A minibinder against a DUF1573 domain-containing protein

The target was a DUF1573 domain-containing protein from Gemmata, and the sequence used may represent just one of its domains.

Target sequence: MISHAKWAVVAKWALLTGLLAGGGYAGVAGVLQVAGKRTPAGLSVTTPEFDLGEHKAGHVAKVSVQLVNDSPAPARVLGVYKDCTCLMVDAPFPVEIPAGGAITIPVEVVFPAAPGPFVSKLAFFTDEQHIRQLRVKLVGVTSRG

Starting binder, 63 residues: GRFKFSFGEKEFIIAAENKKEALRKFKKFFKEMPEEDLKDEELREWIESDNEEPPPGLTVEEI

Predicted starting complex, target first:
């Protein structure tokens, strides 16, 4: 008698556990996916690192930085930090990235006078409740001659 | 307008309605995301302070 009741309880728990595990796994994965898609993390840089190659000192390399907004709301880029005056960013801040859209920001890099490898960095800042940075690294080699 | 902050070899450009707001935004962004390259003790002390006058090592101009 108790064995049949135990089987019914076990089957219920197995189904409930399976549903909770499957639904909880899917729900947790869905919540994590939705949270990841709904959080300000919907903003990204298509190319986070540019390899500029080897060029002479004073060479001006030109790249296009694409900022993508996969979120359902528009985003604003308020400004940019440049770790070197060798970087030139010409953008009409504040710049809006439409919901589900992208913008392209032209960037120029003047190759340093000192020969050898160099790294320069940009960080774009958004107007959010949380400070957000969209970072880009530009690497190159100034040739000796 | 847009405001350019120059300090050492570094630049920060931010949209703001006026210089006072630009200074506030500059302090806010750097307070929350300190950079290893921000070694100027006078600038670091100013960023942490209520002082609105920037130190000599920080140039601010509207562009």
């Amino acid at each position: 008698m108790i064995s049949h009741a135990k089987w019914a309880v076990v089957a219920k728990w197995a189904l409930l556990t399976g549903l909770l595990a499957g639904g909880g796994y899917a729900g947790v994965a869905g919540v994590l996916q939705v949270a990841g898609k709904r959080t300000p993390a919907g903003l990204s840089v298509t190319t986070p690192e540019f390899d500029l190659g080897e060029h002479k000192a004073g060479h001006v390399a030109k790249v296009s930085v694409q900022l993508v907004n996969d979120s359902p709301a528009p985003a604003r880029v308020l400004g940019v930090y440049k770790d070197c005056t060798c970087l030139m960013v010409d953008a009409p801040f504040p710049v809006e990235i439409p919901a589900g859209g992208a913008i392209t920001i032209p960037v120029e890099v003047v190759f340093p006078a000192a020969p050898g490898p160099f790294v320069s960095k940009l960080a774009f800042f958004t107007d959010e409740q949380h400070i957000r940075q969209l970072r880009v690294k530009l690497v190159g080699v100034t040739s000796r001659g | 307008g847009r405001f350019k902050f120059s300090f050492g070899e570094k630049e920060f450009i931010i949209a703001a309605e006026n210089k006072k707001e630009a200074l506030r935004k500059f302090k806010k962004f750097f307070k929350e995301m300190p950079e290893e390259d921000l070694k100027d003790e006078e600038l670091r002390e100013w960023i942490e302070s209520d002082n609105e006058e920037p130190p000599p090592g920080l140039t601010v101009e509207e562009i």

The site centred on the target's strand from L78 to K82, with the loop that follows it, the nearby F93 and P94, and a surface around F125. The binder's second strand paired with that target strand through backbone hydrogen bonds from E11, I13 and A15, while its first helix lay against the target's F125 and I131. Every structure and binding outcome described here was computed, not measured. Mutated positions all belong to the binder, and each mutant was built on and compared with the best design so far.

Mutant 1. I14V with A15L ranked worse than the starting design. Position 14, on the pairing strand, traded the target's L78 for F125. L15 kept alanine's backbone bond to L78 and its contact with P94 but lost F93, and the binder's R2 also left that patch. Leucine may have been too bulky there, though neither mutation was tested alone.

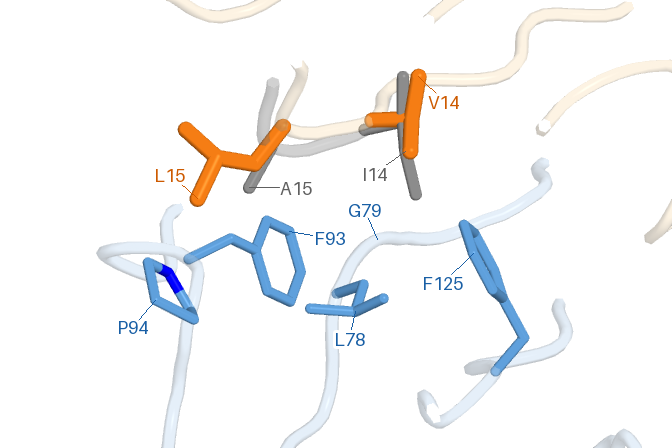
I14V and A15L near the target's L78, F93, P94 and F125, with old side chains gray, new ones orange and target residues blue. These views use one predicted model apiece and draw its polar contacts as dashes; the text follows the consensus of the predictions, so the two can differ.

Mutant 2. E9G left predicted binding essentially unchanged. In the loop before the pairing strand, E9 had formed a backbone hydrogen bond with the target's T85, whereas glycine only grazed that region. Neither the glutamate nor the bond appeared essential, and the starting design was retained.

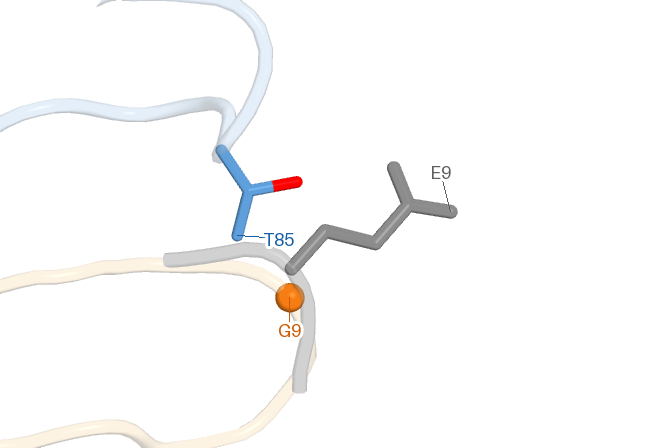
E9G beside the target's T85.

Mutant 3. I14W was predicted to bind far more weakly. The side chain moved from the target's L78 to F125, and the binder's R2 and F7 lost touch with P92 and Y81, respectively. A large, rigid indole may be hard to accommodate so close to the paired strands.

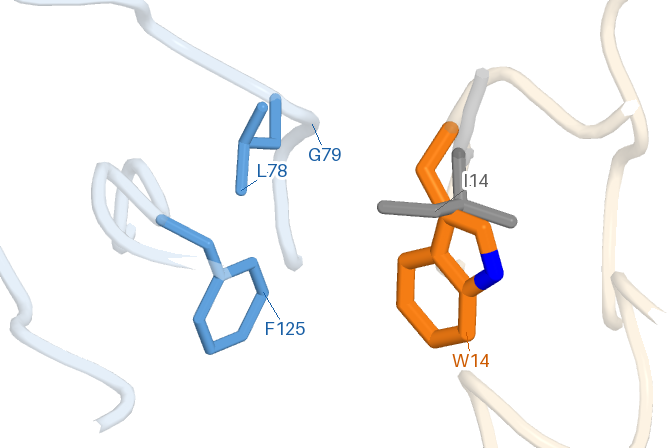
I14W among the target's L78, G79 and F125.

Mutant 4. E9S with K10L underperformed by a wide margin in silico. S9 bonded to the backbone of the target's D83 and C84 instead of T85. L10, on the pairing strand, still touched Y81 and D83 but lacked lysine's positive charge near that aspartate. Either the rearranged loop or the loss of a polar side chain could have been responsible.

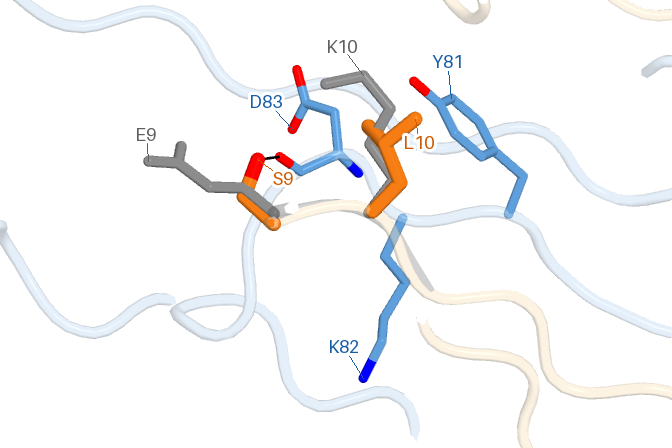
E9S and K10L near the target's Y81, K82 and D83, with the old binder overlaid on the new pose.

Mutant 5. F30L was expected to reduce affinity. Neither side chain at this first-helix position made lasting contact with the target, so the effect was probably indirect. The binder's D37 gained salt bridges to K121 and R135, while its R2, F7 and I14 lost contacts, suggesting a change in how the binder sat.

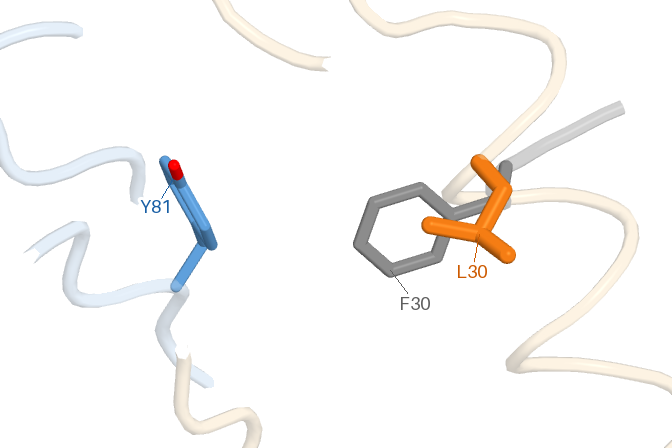
F30L with the target's Y81.

Mutant 6. With E11D and I14M, predicted binding was reduced. The shorter D11 preserved the backbone bond and salt bridge to the target's K82 but no longer reached T85. M14 only brushed L78, where isoleucine had rested against it. Both positions lost some contact, and their effects could not be separated.

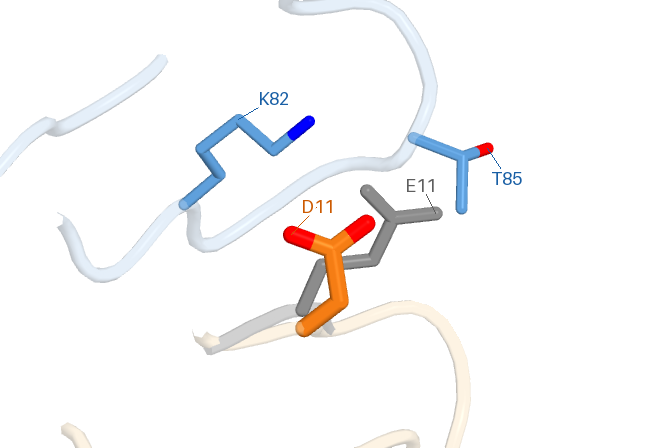
E11D beside the target's K82 and T85.

Mutant 7. F12R with F29Y ranked far worse. The complex could not be modelled with confidence, so its contacts were unknown. Previously, F12 on the pairing strand had lain against the target's Y81 and F125, and F29 on the first helix against F125 and I131. Placing a charged arginine in that hydrophobic cluster was a plausible cause.

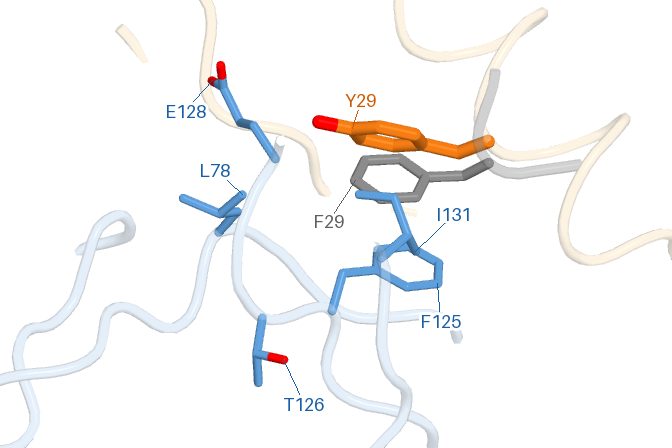
F29Y near the target's L78, F125, T126 and I131.

Mutant 8. E35T made no real difference to predicted binding and was not kept. This loop position had no persistent target contact as either residue, consistent with its tolerating the loss of charge.

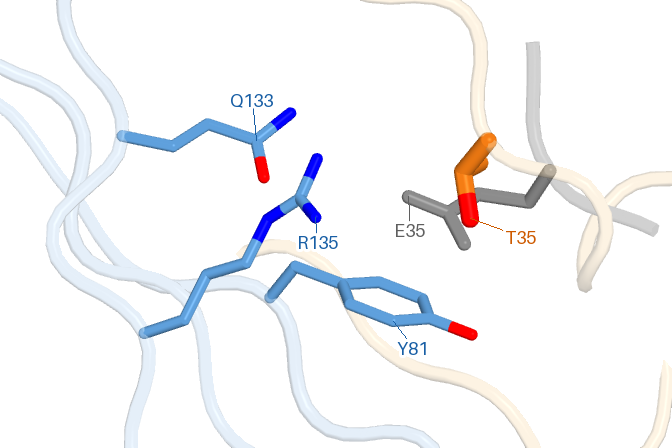
E35T with the target's Y81, Q133 and R135.

Mutant 9. K10Q ranked about level with the starting design, which remained the best design so far. Glutamine preserved lysine's contacts with the target's Y81 and D83 and added a hydrogen bond to Y81, while a few contacts elsewhere disappeared. A positive charge therefore seemed unnecessary at position 10.

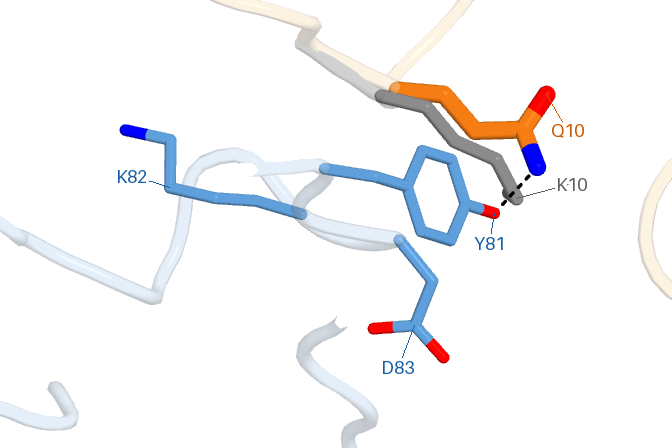
K10Q near the target's Y81, K82 and D83, with the old binder overlaid on the new pose.

Mutant 10. F29Y with F30M outperformed the starting design in silico and became the best design so far. Y29 retained phenylalanine's contacts with the target's F125 and I131, M30 stayed off the interface, and the binder's D37 gained a salt bridge to R135. These contacts did not reveal which mutation helped. Tyrosine was evidently tolerated in this setting, which pointed to F12R as the likelier problem in mutant 7.

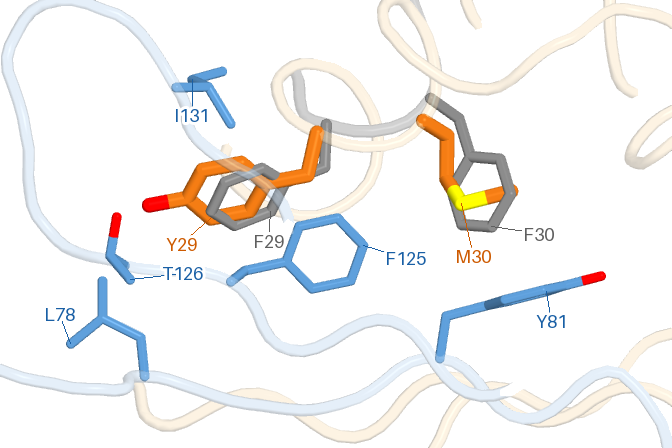
F29Y and F30M near the target's Y81, F125 and I131.

Mutant 11. E9L with M33N was predicted to bind more weakly than mutant 10. L9 kept the backbone bond to the target's T85. In the loop after the first helix, M33 had lain against Y81 and F125, but asparagine gave these up for a hydrogen bond to Q133. The binder's P34 and D37 also lost R135. Uncovering the aromatic pair was the likelier cost, although the mutations were made together.

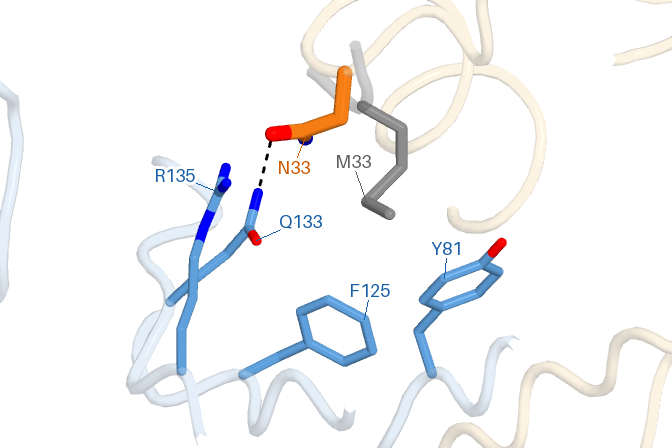
M33N among the target's Y81, F125, Q133 and R135.

Mutant 12. K28E was expected to enhance affinity and was carried forward. On the first helix, lysine had leaned on the target's I131, whereas glutamate formed a salt bridge with R132. The binder's Y29 and E32 also engaged that arginine, E32 through a salt bridge of its own. Reversing the charge probably made this helix face a better match for a basic part of the target.

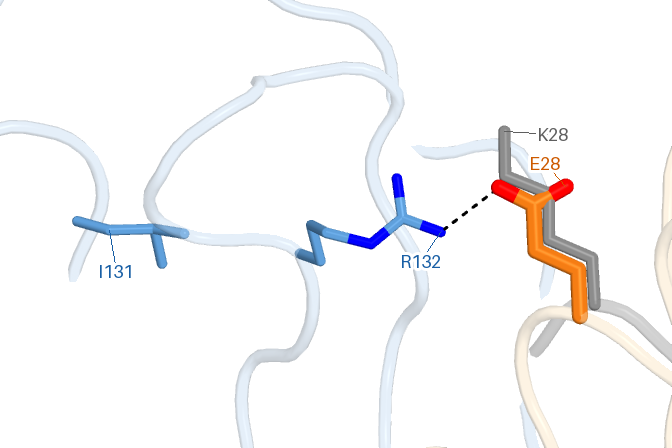
K28E beside the target's I131 and R132.

Mutant 13. E9Y with I14T underperformed mutant 12 in silico. Y9 maintained the backbone bond to the target's T85, but the smaller, more polar T14 made only glancing contact with L78 and G79. The binder's E32 also lost its close fit against R132. Every replacement of I14 had come in a lower-ranked mutant, though only tryptophan had been tested alone.

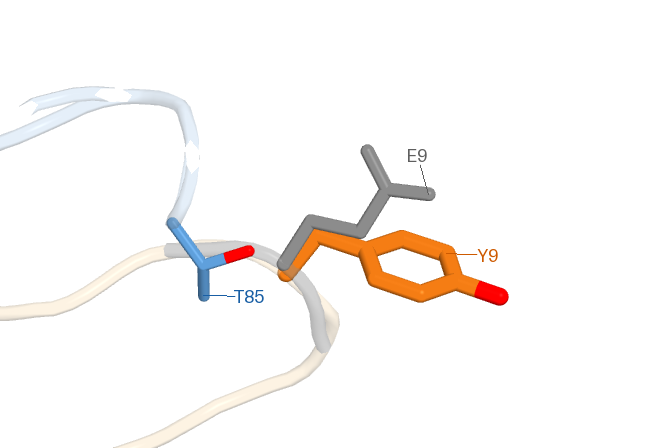
E9Y beside the target's T85.

Mutant 14. E48L had no appreciable effect on predicted binding and was not adopted. The position lay on the second helix, where neither glutamate nor leucine engaged the target, so the added hydrophobic surface had no partner there.

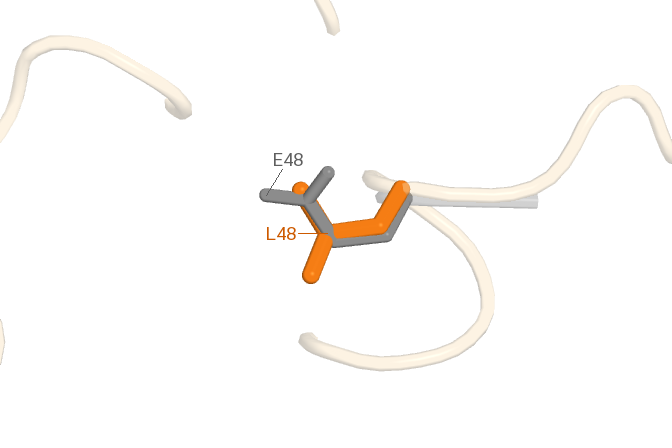
E48L, with no target residue near enough to be drawn.

Mutant 15. M33Y ranked worse. Tyrosine kept methionine's contact with the target's Y81 but touched A123 in place of F125, and the hydrogen bond from the binder's K10 to Y81 was lost. Flexible methionine may have fitted this aromatic surface better than either a rigid ring or the short, polar asparagine of mutant 11.

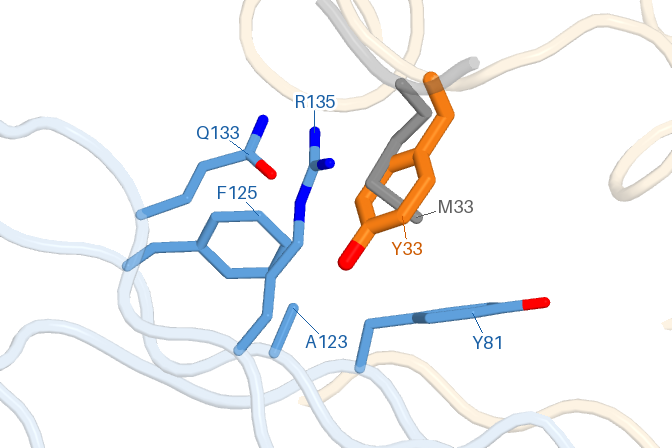
M33Y among the target's Y81, A123 and F125.

Mutant 16. F12V improved predicted binding and was kept. In the best design so far, F12 had touched only the target's F125, whereas valine met both Y81 and F125. The binder's Y29 and E32 gained backbone hydrogen bonds to Q133 and R135, respectively, although F7 lost Y81 and I14 lost L78. Valine suits strands and remains hydrophobic, unlike the arginine tried earlier, and its smaller size may have let the helix settle closer.

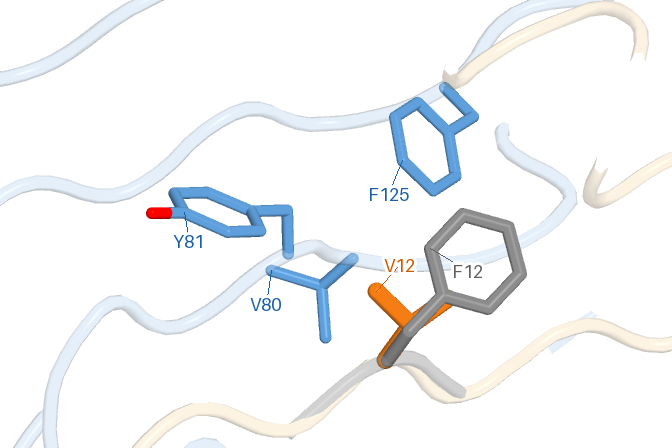
F12V near the target's V80, Y81 and F125.

Mutant 16 was the best design overall, carrying F12V, K28E, F29Y and F30M. It ranked far better than the starting design, and its interface was predicted with confidence.

Final binder: GRFKFSFGEKEVIIAAENKKEALRKFKEYMKEMPEEDLKDEELREWIESDNEEPPPGLTVEEI

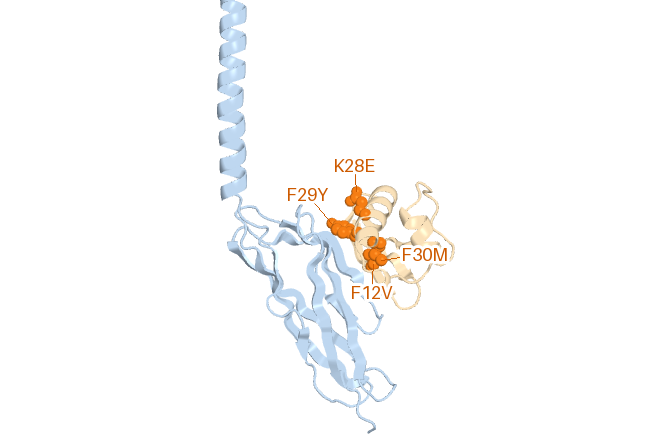
The final complex, with the target pale blue, the binder pale orange and side chains that differ from the start as orange spheres.

For this target, the predictions favored a binder strand whose positions 11, 13 and 15 paired with the backbone of the target's K82, V80 and L78. The best design also placed glutamate 11 against K82, isoleucine 13 against V80 and a small alanine 15 against F93 and P94. The target's Y81 and F125 were best served by fitted hydrophobic side chains: compact valine at 12, isoleucine at 14, an aromatic ring at 29 and flexible methionine at 33. Tyrosine 29 and methionine 30 were favored as a pair. Around this core, the predictions favored acidic residues facing the target's basic ones, most clearly glutamate 28 at R132, supported by glutamate 32, while the binder's E36 and D37 met K121.

Binder position 10 accepted polar lysine or glutamine, and positions 9, 35 and 48 each tolerated a substitution without predicted gain. The predictions argued against tryptophan at 14, leucine at 30 and tyrosine at 33. On the weaker evidence of paired mutations, they also discouraged arginine at 12, asparagine at 33, leucine at 10 or 15, and other replacements of isoleucine 14.